Designing a minibinder for a Streptomyces SsgA protein

Tryptophan rings are best covered by nonpolar atoms, while acidic side chains prefer water or a polar partner. A site that mixes the two asks a binder to bury one without stranding the other. That is the problem posed by our target, an SsgA family regulator of sporulation and cell division from Streptomyces. All structures and binding effects here are computed, and none has been tested experimentally.

The target sequence is: MSEPRRRDDRAGRTAESPVAPWRTTGHRVHGDLEVPIEVVFSYDPADPWAVRASFGQVGGAVDWTLSRELLHAGTRTSCGVGDVQLWPMRRGGLQGRLRIRLGGTGVPVLVDVDRSALRSWLSATFHAVPAGTESARIDWAAEAEHIGPGVAPEVERDAGRGEASGYGDI

The starting 68-residue minibinder is: MSIEEMLREAKELFRLAEGDPEAREELKGVIETLRRERVRLGGISPSSRRKVEAVLRKYRHYRRRRRR

A model of the two together, with the target as the first chain:
């Protein structure tokens, strides 16, 4: 399939397609209650080891940068330590959910998402950037261009001076 | 030295070493390690930290043109 055009949007793309963000309704768990929240997972092949997750809350959202590998392993078995722990729910009416615990110095936050749907979305990321090939996706010109430390390296979470318990990491 | 500072220095050295393919390959390895381990729950492992720091020391001479 040869297209002499420069960079038009060819239907059926010839290389790897970007992975679309996955927007879903998850549930924030608090004691005996759960509240539906919007959860957005996104993947940028230029940062191939990371998955960005946005967890909705009153007044906004809290952003996390998570290991793609850890998130994938968590869809199959309990894993994680410290601030991020994951386990598939296997009993009761919660079968089919993955529970994510987002901790910190405050009260930890528990969020449930559909486990098989997350695994399917992660599979799309692994189709676009197979495990073990992540380094080939680094745009080395862009790496050299962005030198400054910024406010904090993974600064997505630092934007929130939300006093809140939003652990989101700073 | 934080992982963020190491990553910033590695990127700077990578840019400055444009004419040195061996340095660039080693610095790519450093940048890959830092980006991968930055998202790990335990952060960078001690053995990875030692390797990263050794490469950064090896190529710091490229910064001498421009050290504020």
């Amino acid at each position: 399939m040869s297209e002499p055009r420069r960079r038009d949007d060819r239907a059926g793309r010839t290389a790897e397609s970007p992975v679309a963000p996955w927007r879903t309704t998850g549930h924030r768990v608090h004691g005996d209650l759960e509240v539906p929240i919007e959860v957005v997972f996104s993947y940028d092949p230029a940062d191939p080891w990371a998955v960005r997750a946005s967890f909705g809350q009153v007044g906004g959202a809290v952003d996390w940068t998570l290991s793609r590998e850890l998130l994938h392993a968590g869809t199959r078995t309990s894993c994680g330590v410290g601030d991020v722990q994951l386990w598939p729910m296997r009993r009761g009416g919660l079968q089919g959910r993955l529970r994510i615990r987002l901790g910190g110095t405050g009260v930890p936050v528990l969020v449930d998402v559909d486990r098989s749907a997350l695994r399917s979305w992660l599979s799309a990321t692994f189709h676009a950037v197979p495990a073990g090939t992540e380094s080939a996706r680094i745009d080395w010109a862009a790496e050299a261009e962005h030198i400054g430390p910024g406010v904090a390296p993974e600064v997505e979470r630092d934007a929130g001076r939300g006093e809140a318990s939003g652990y989101g990491d700073i | 030295m934080s992982i963020e500072e190491m990553l910033r220095e590695a990127k700077e050295l990578f840019r400055l070493a444009e004419g040195d393919p061996e340095a660039r390959e080693e610095l790519k390895g450093v940048i890959e390690t830092l980006r991968r381990e930055r998202v790990r729950l335990g952060g960078i492992s001690p053995s990875s930290r030692r390797k990263v720091e050794a490469v950064l020391r090896k190529y710091r001479h490229y910064r001498r043109r421009r050290r504020r």

The binder's first helix lies against the target's Trp140, Glu143 and Ala144. Its second helix spans the target's Trp140 and Trp49, and the following loop reaches Leu70 and Val81. Every mutation below is in the binder and is made on the best design so far.

How does Leu16→Glu, at a first-helix position with no steady target contact, affect binding? The variant is predicted to bind about as well as the starting design. The pose shifts, but glutamate finds no partner either, and the mutation is not kept.

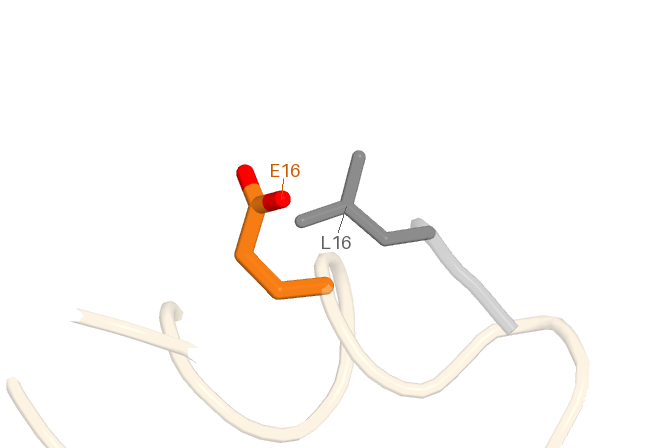
Leu16→Glu, with no target residue close enough to draw; close-ups show the old side chain in gray, the new one in orange and target residues in blue. The close-ups each come from a single predicted structure, whose polar contacts are dashed; the text goes by what most predictions agree on, which may be fewer bonds.

Would Glu32→Asp make the binder better? This second-helix glutamate rests against the target's Trp49, Ser135 and Trp140 and hydrogen-bonds to the serine. Probably not; predicted binding is worse. The model settles on no reliable pose, so any explanation is tentative, but aspartate keeps the charge while offering less carbon to cover the rings.

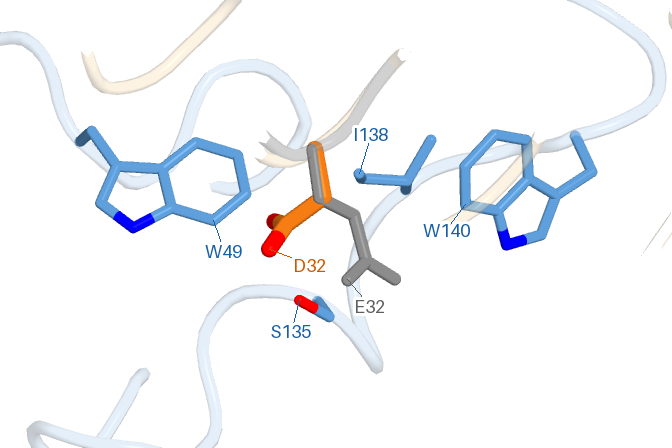
Glu32→Asp laid onto the earlier pose, with the target's Trp49, Ser135, Ile138 and Trp140.

Is Leu41→Phe a gain or a loss, given that this loop leucine nestles against the target's Leu70, Gly80, Val81 and Val84? Seemingly neither; the prediction is a wash. The binder shifts and the ring lies on the target's Val81, Gly82 and Asp83, apparently trading one patch for a comparable one. Leucine stays.

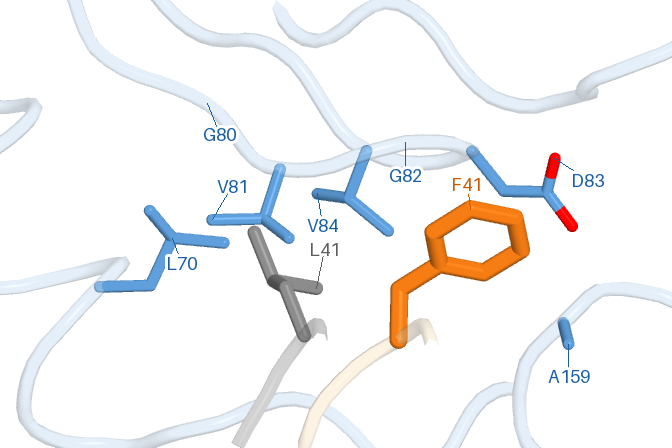
Leu41→Phe, with target residues including Leu70, Val81, Gly82, Asp83 and Val84.

What happens with Arg8→Phe, where the first-helix arginine touches the target's Pro149? Predicted binding is essentially unchanged. In the shifted pose phenylalanine has no steady contact, suggesting that the proline contact is worth little. The starting design remains the reference.

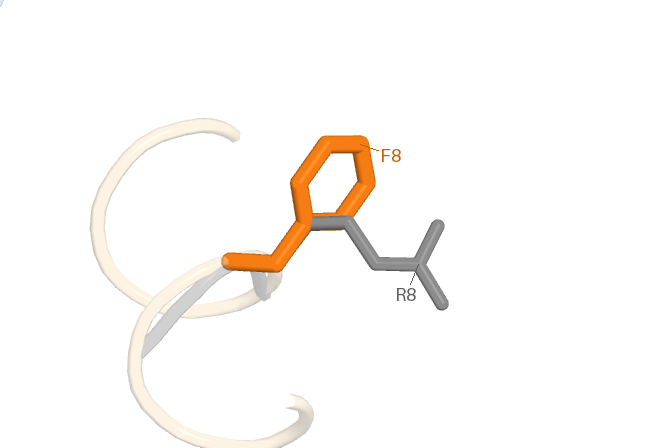
Arg8→Phe, with the old binder laid onto the new pose and no target residue near enough to draw.

Would Arg40→Gln help, at a loop position that makes no lasting contact? Probably, yes, and by a large predicted margin. Glutamine hydrogen-bonds to the target's Glu69, while the pose shifts and the binder's Leu41 leaves the target's Val84. The amide may suit this spot because it can donate a hydrogen bond at shorter reach than arginine. This becomes the best design so far.

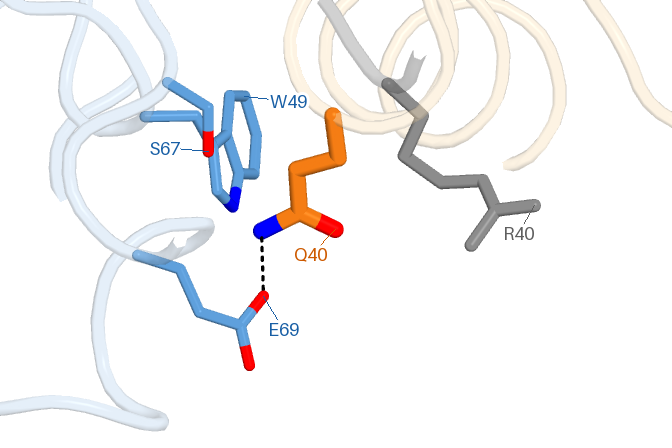
Arg40→Gln, with the target's Trp49, Ser67 and Glu69.

Is Leu16→Glu a gain or a loss now that Gln40 is present, with the leucine still making no steady contact? Seemingly a large loss in predicted binding. Glutamate only grazes the target's His146, but the binder moves, and although Leu41 gains contact with the target's Val81, Gln40 loses its bond to Glu69. A mutation's effect can evidently depend on the surrounding sequence.

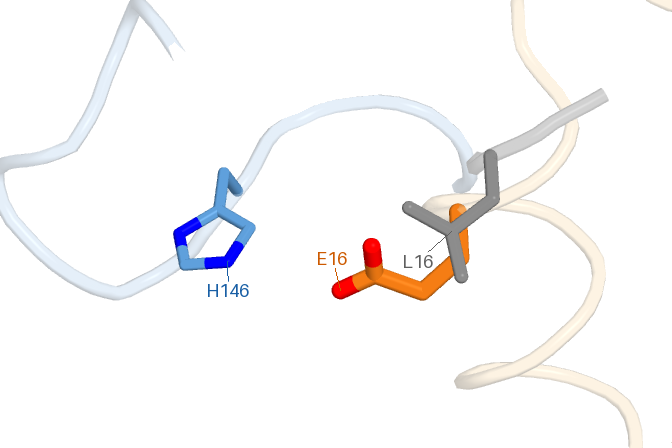
Leu16→Glu, with the target's His146.

How does Val39→Thr compare with the best design so far, whose second-helix valine sits against the target's Trp49, Ala50 and Ser67? It is predicted to bind far more weakly. Threonine touches the target's Thr65 and Ser67 instead, and in the altered pose the binder's Arg35 meets Ile138 while Gln40 loses its hydrogen bond. The two side chains are similar in shape, so the likely trouble is a hydroxyl where the tryptophan favors a methyl group.

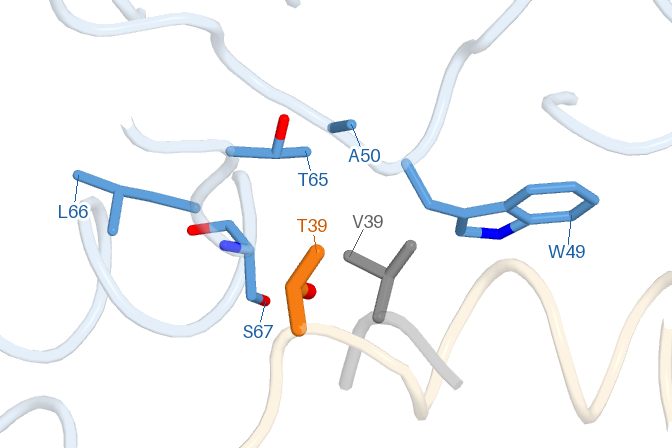
Val39→Thr, with the target's Trp49, Ala50, Thr65, Leu66 and Ser67.

Would Arg15→Gly/Lys28→Gln improve things? The arginine, in the first helix, leans on the target's Ala144 and His146, and the lysine, in the second, on Trp140. Probably not; the prediction is much worse. Gln28 still touches the tryptophan, but Gly15 hardly reaches the alanine, and the shifted binder loses the Gln40 bond. Glycine removes a side chain and may loosen the helix, though neither mutation can be blamed alone.

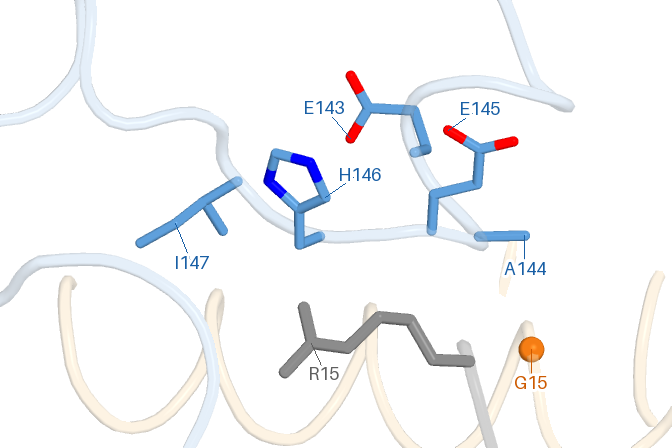
Arg15→Gly from the double mutation, with the target's Glu143 through Ile147.

Is Ile31→Phe a gain or a loss, where the second helix presses on the target's Trp140? Seemingly a heavy loss in the models. Phenylalanine touches both Trp140 and Glu143 on the target, but the pose changes and the binder's Phe14 loses contact with Glu143. The larger ring may crowd a space that isoleucine already fills.

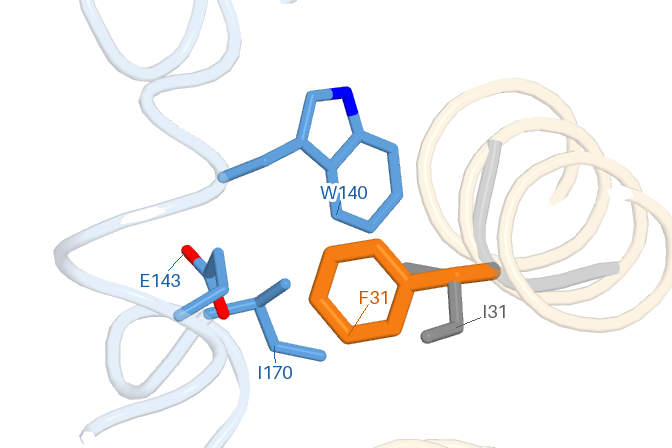
Ile31→Phe, with the old binder laid onto the new pose, beside the target's Trp140, Glu143 and Ile170.

How does Gln40→Met fare, replacing the loop residue that hydrogen-bonds to the target's Glu69? Binding is predicted to be much weaker. Methionine merely brushes the target's Ser67. It is roughly as long as glutamine but cannot donate that bond, which suggests the amide matters in this design.

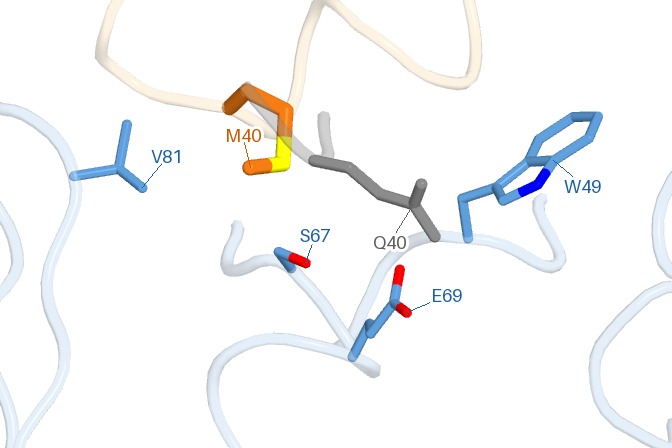
Gln40→Met, with the target's Trp49, Ser67, Glu69 and Val81.

Would Lys11→Arg/Leu16→Glu make the binder better? In the first helix, the lysine forms a salt bridge with the target's Glu143, and the leucine has no steady partner. Probably, yes; predicted binding improves. Arg11 keeps the salt bridge and adds contact with the target's His146, while Glu16 stays unengaged. As the pose shifts, the binder's Arg38 pairs with the target's Asp47, Ile31 meets Glu143 and Leu41 meets Gly80. Val39 leaves Ala50, and Gln40 gives up Glu69, so that bond is not always needed. Arginine's broad, flat end group could explain the gain, but this mutation is never tried alone. Both mutations are carried forward.

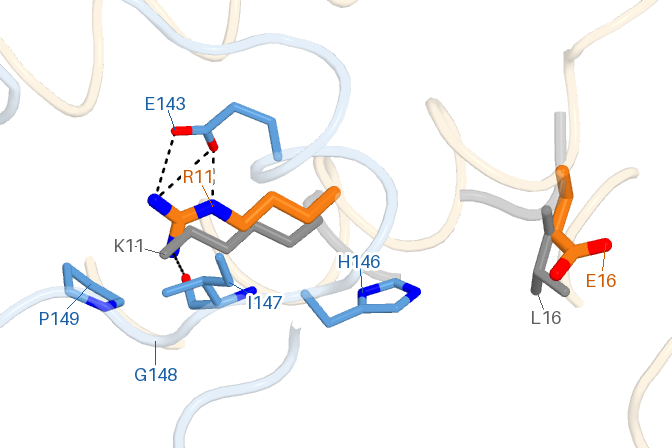
Lys11→Arg/Leu16→Glu, with the target's Glu143 and His146 through Pro149.

Is Arg11→Ile, at the residue now engaging the target's Glu143 and His146, a gain or a loss? Seemingly a large predicted loss. Isoleucine scarcely touches Glu143, and the newly gained contacts of the binder's Ile31, Arg38 and Leu41 disappear. Its Arg15 bonds to the target's Glu143 backbone and Val39 regains Ala50, without making up the difference. Position 11 appears to need reach and positive charge.

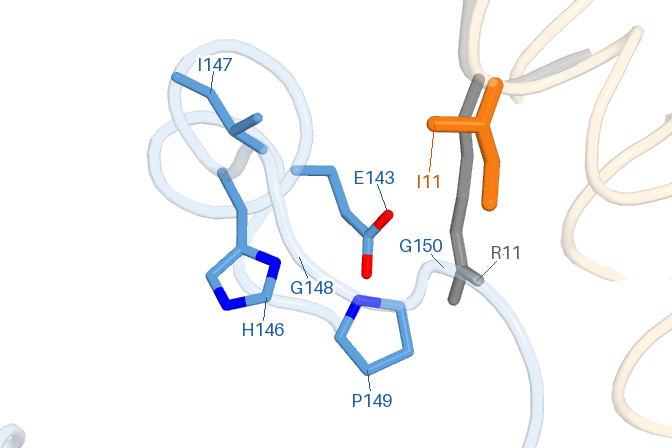
Arg11→Ile, with the target's Glu143 and His146 through Gly150.

How does Arg15→Ile compare, with the arginine currently resting on the target's Ala144? It is expected to bind far more weakly. Isoleucine touches the same alanine, although the binder moves and its Ile31 loses the target's Glu143. These contacts do little to explain so large a drop.

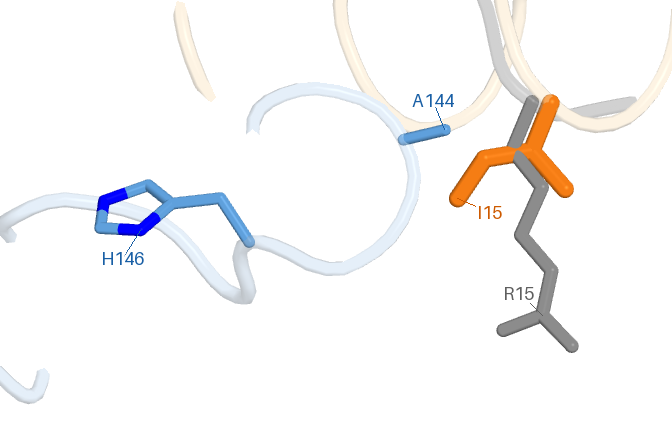
Arg15→Ile, with the target's Ala144 and His146.

Would Glu32→Ile help, now that this glutamate lies against the target's Ser135 and Ile138? Probably, yes; the model favors it. Isoleucine contacts the target's Trp49, Ser135 and Trp140, though in the new pose the binder's Ile31 leaves Glu143. Taken with the aspartate result, this suggests that the spot between the rings favors nonpolar bulk over charge. This is now the best design so far.

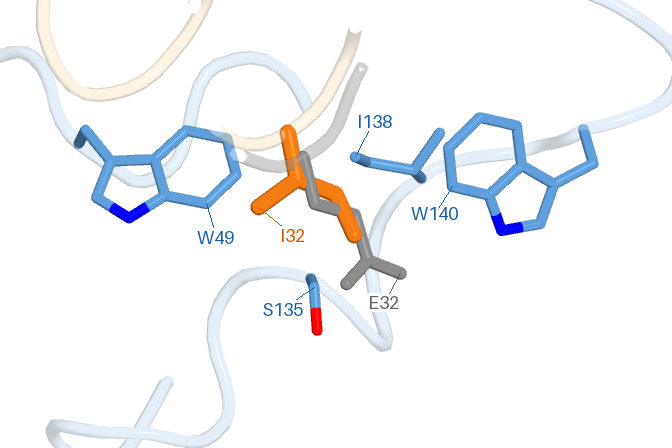
Glu32→Ile, with the target's Trp49, Ser135, Ile138 and Trp140.

Is Arg15→Tyr a gain or a loss, with the arginine now both touching the target's Ala144 and hydrogen-bonding to its backbone? Seemingly neither; predicted binding holds level. Tyrosine keeps the contact without the bond, and as the binder shifts, its Val39 gains the target's Ala50 and its Leu41 loses Gly80. Length may matter more than charge here, which would fit the poor showing of isoleucine. Arginine stays.

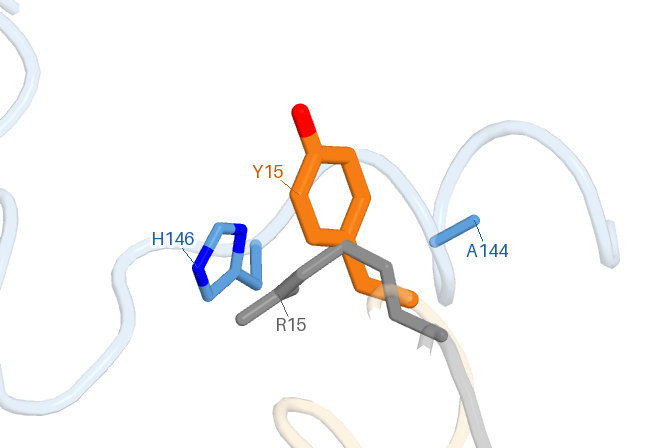
Arg15→Tyr, with the target's Ala144 and His146.

What does Phe14→Leu do, where the first-helix ring covers the target's Trp140, Glu143 and Ala144? The variant is predicted to bind about as well as the best design so far. Leucine keeps Trp140 and Ala144, and after a shift the binder's Arg11 and Ile31 pack against Glu143. Val39 again gains the target's Ala50 while Leu41 loses Gly80. A smaller hydrophobic group seems sufficient but offers no advantage, so phenylalanine stays.

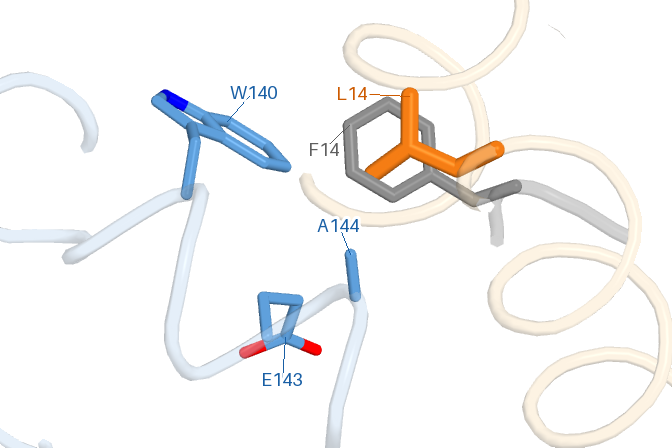
Phe14→Leu, with the target's Trp140, Glu143 and Ala144.

The best design overall carries Lys11→Arg/Leu16→Glu/Glu32→Ile/Arg40→Gln. It is predicted to bind far better than the starting design, and its interface is modeled with confidence.

Its sequence is: MSIEEMLREARELFREAEGDPEAREELKGVIITLRRERVQLGGISPSSRRKVEAVLRKYRHYRRRRRR

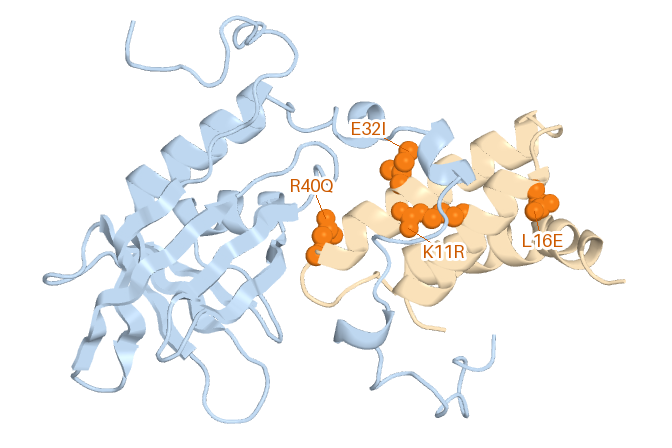
The final complex, with the target in pale blue, the binder in pale orange and side chains that differ from the start as orange spheres.

For this target, the predictions favor nonpolar cover for the two tryptophans. On the binder, that means phenylalanine or leucine at 14 and isoleucine at 31 against Trp140, isoleucine at 32 touching both rings, and valine at 39 against Trp49. Leucine or phenylalanine at 41 serves the patch around the target's Val81. The binder's Lys28 and Arg36 also lie on the rings, though neither is tested alone.

Beside this core, the models favor positive charge facing the target's acids. The binder's Arg11 pairs with Glu143 and hydrogen-bonds to His146, while its Arg35, never mutated, bridges Asp47 and Glu143. Position 15 does best with a long side chain, arginine or tyrosine, over the target's Ala144. Glutamine is the favored residue at 40, although it has no steady contact in the final model.

The predictions argue against isoleucine at 11 or 15, phenylalanine at 31, an acid at 32, threonine at 39 and methionine at 40, as well as Gly15 combined with Gln28. Glutamate at 16 calls for caution, since it appears in an improved design only alongside Arg11.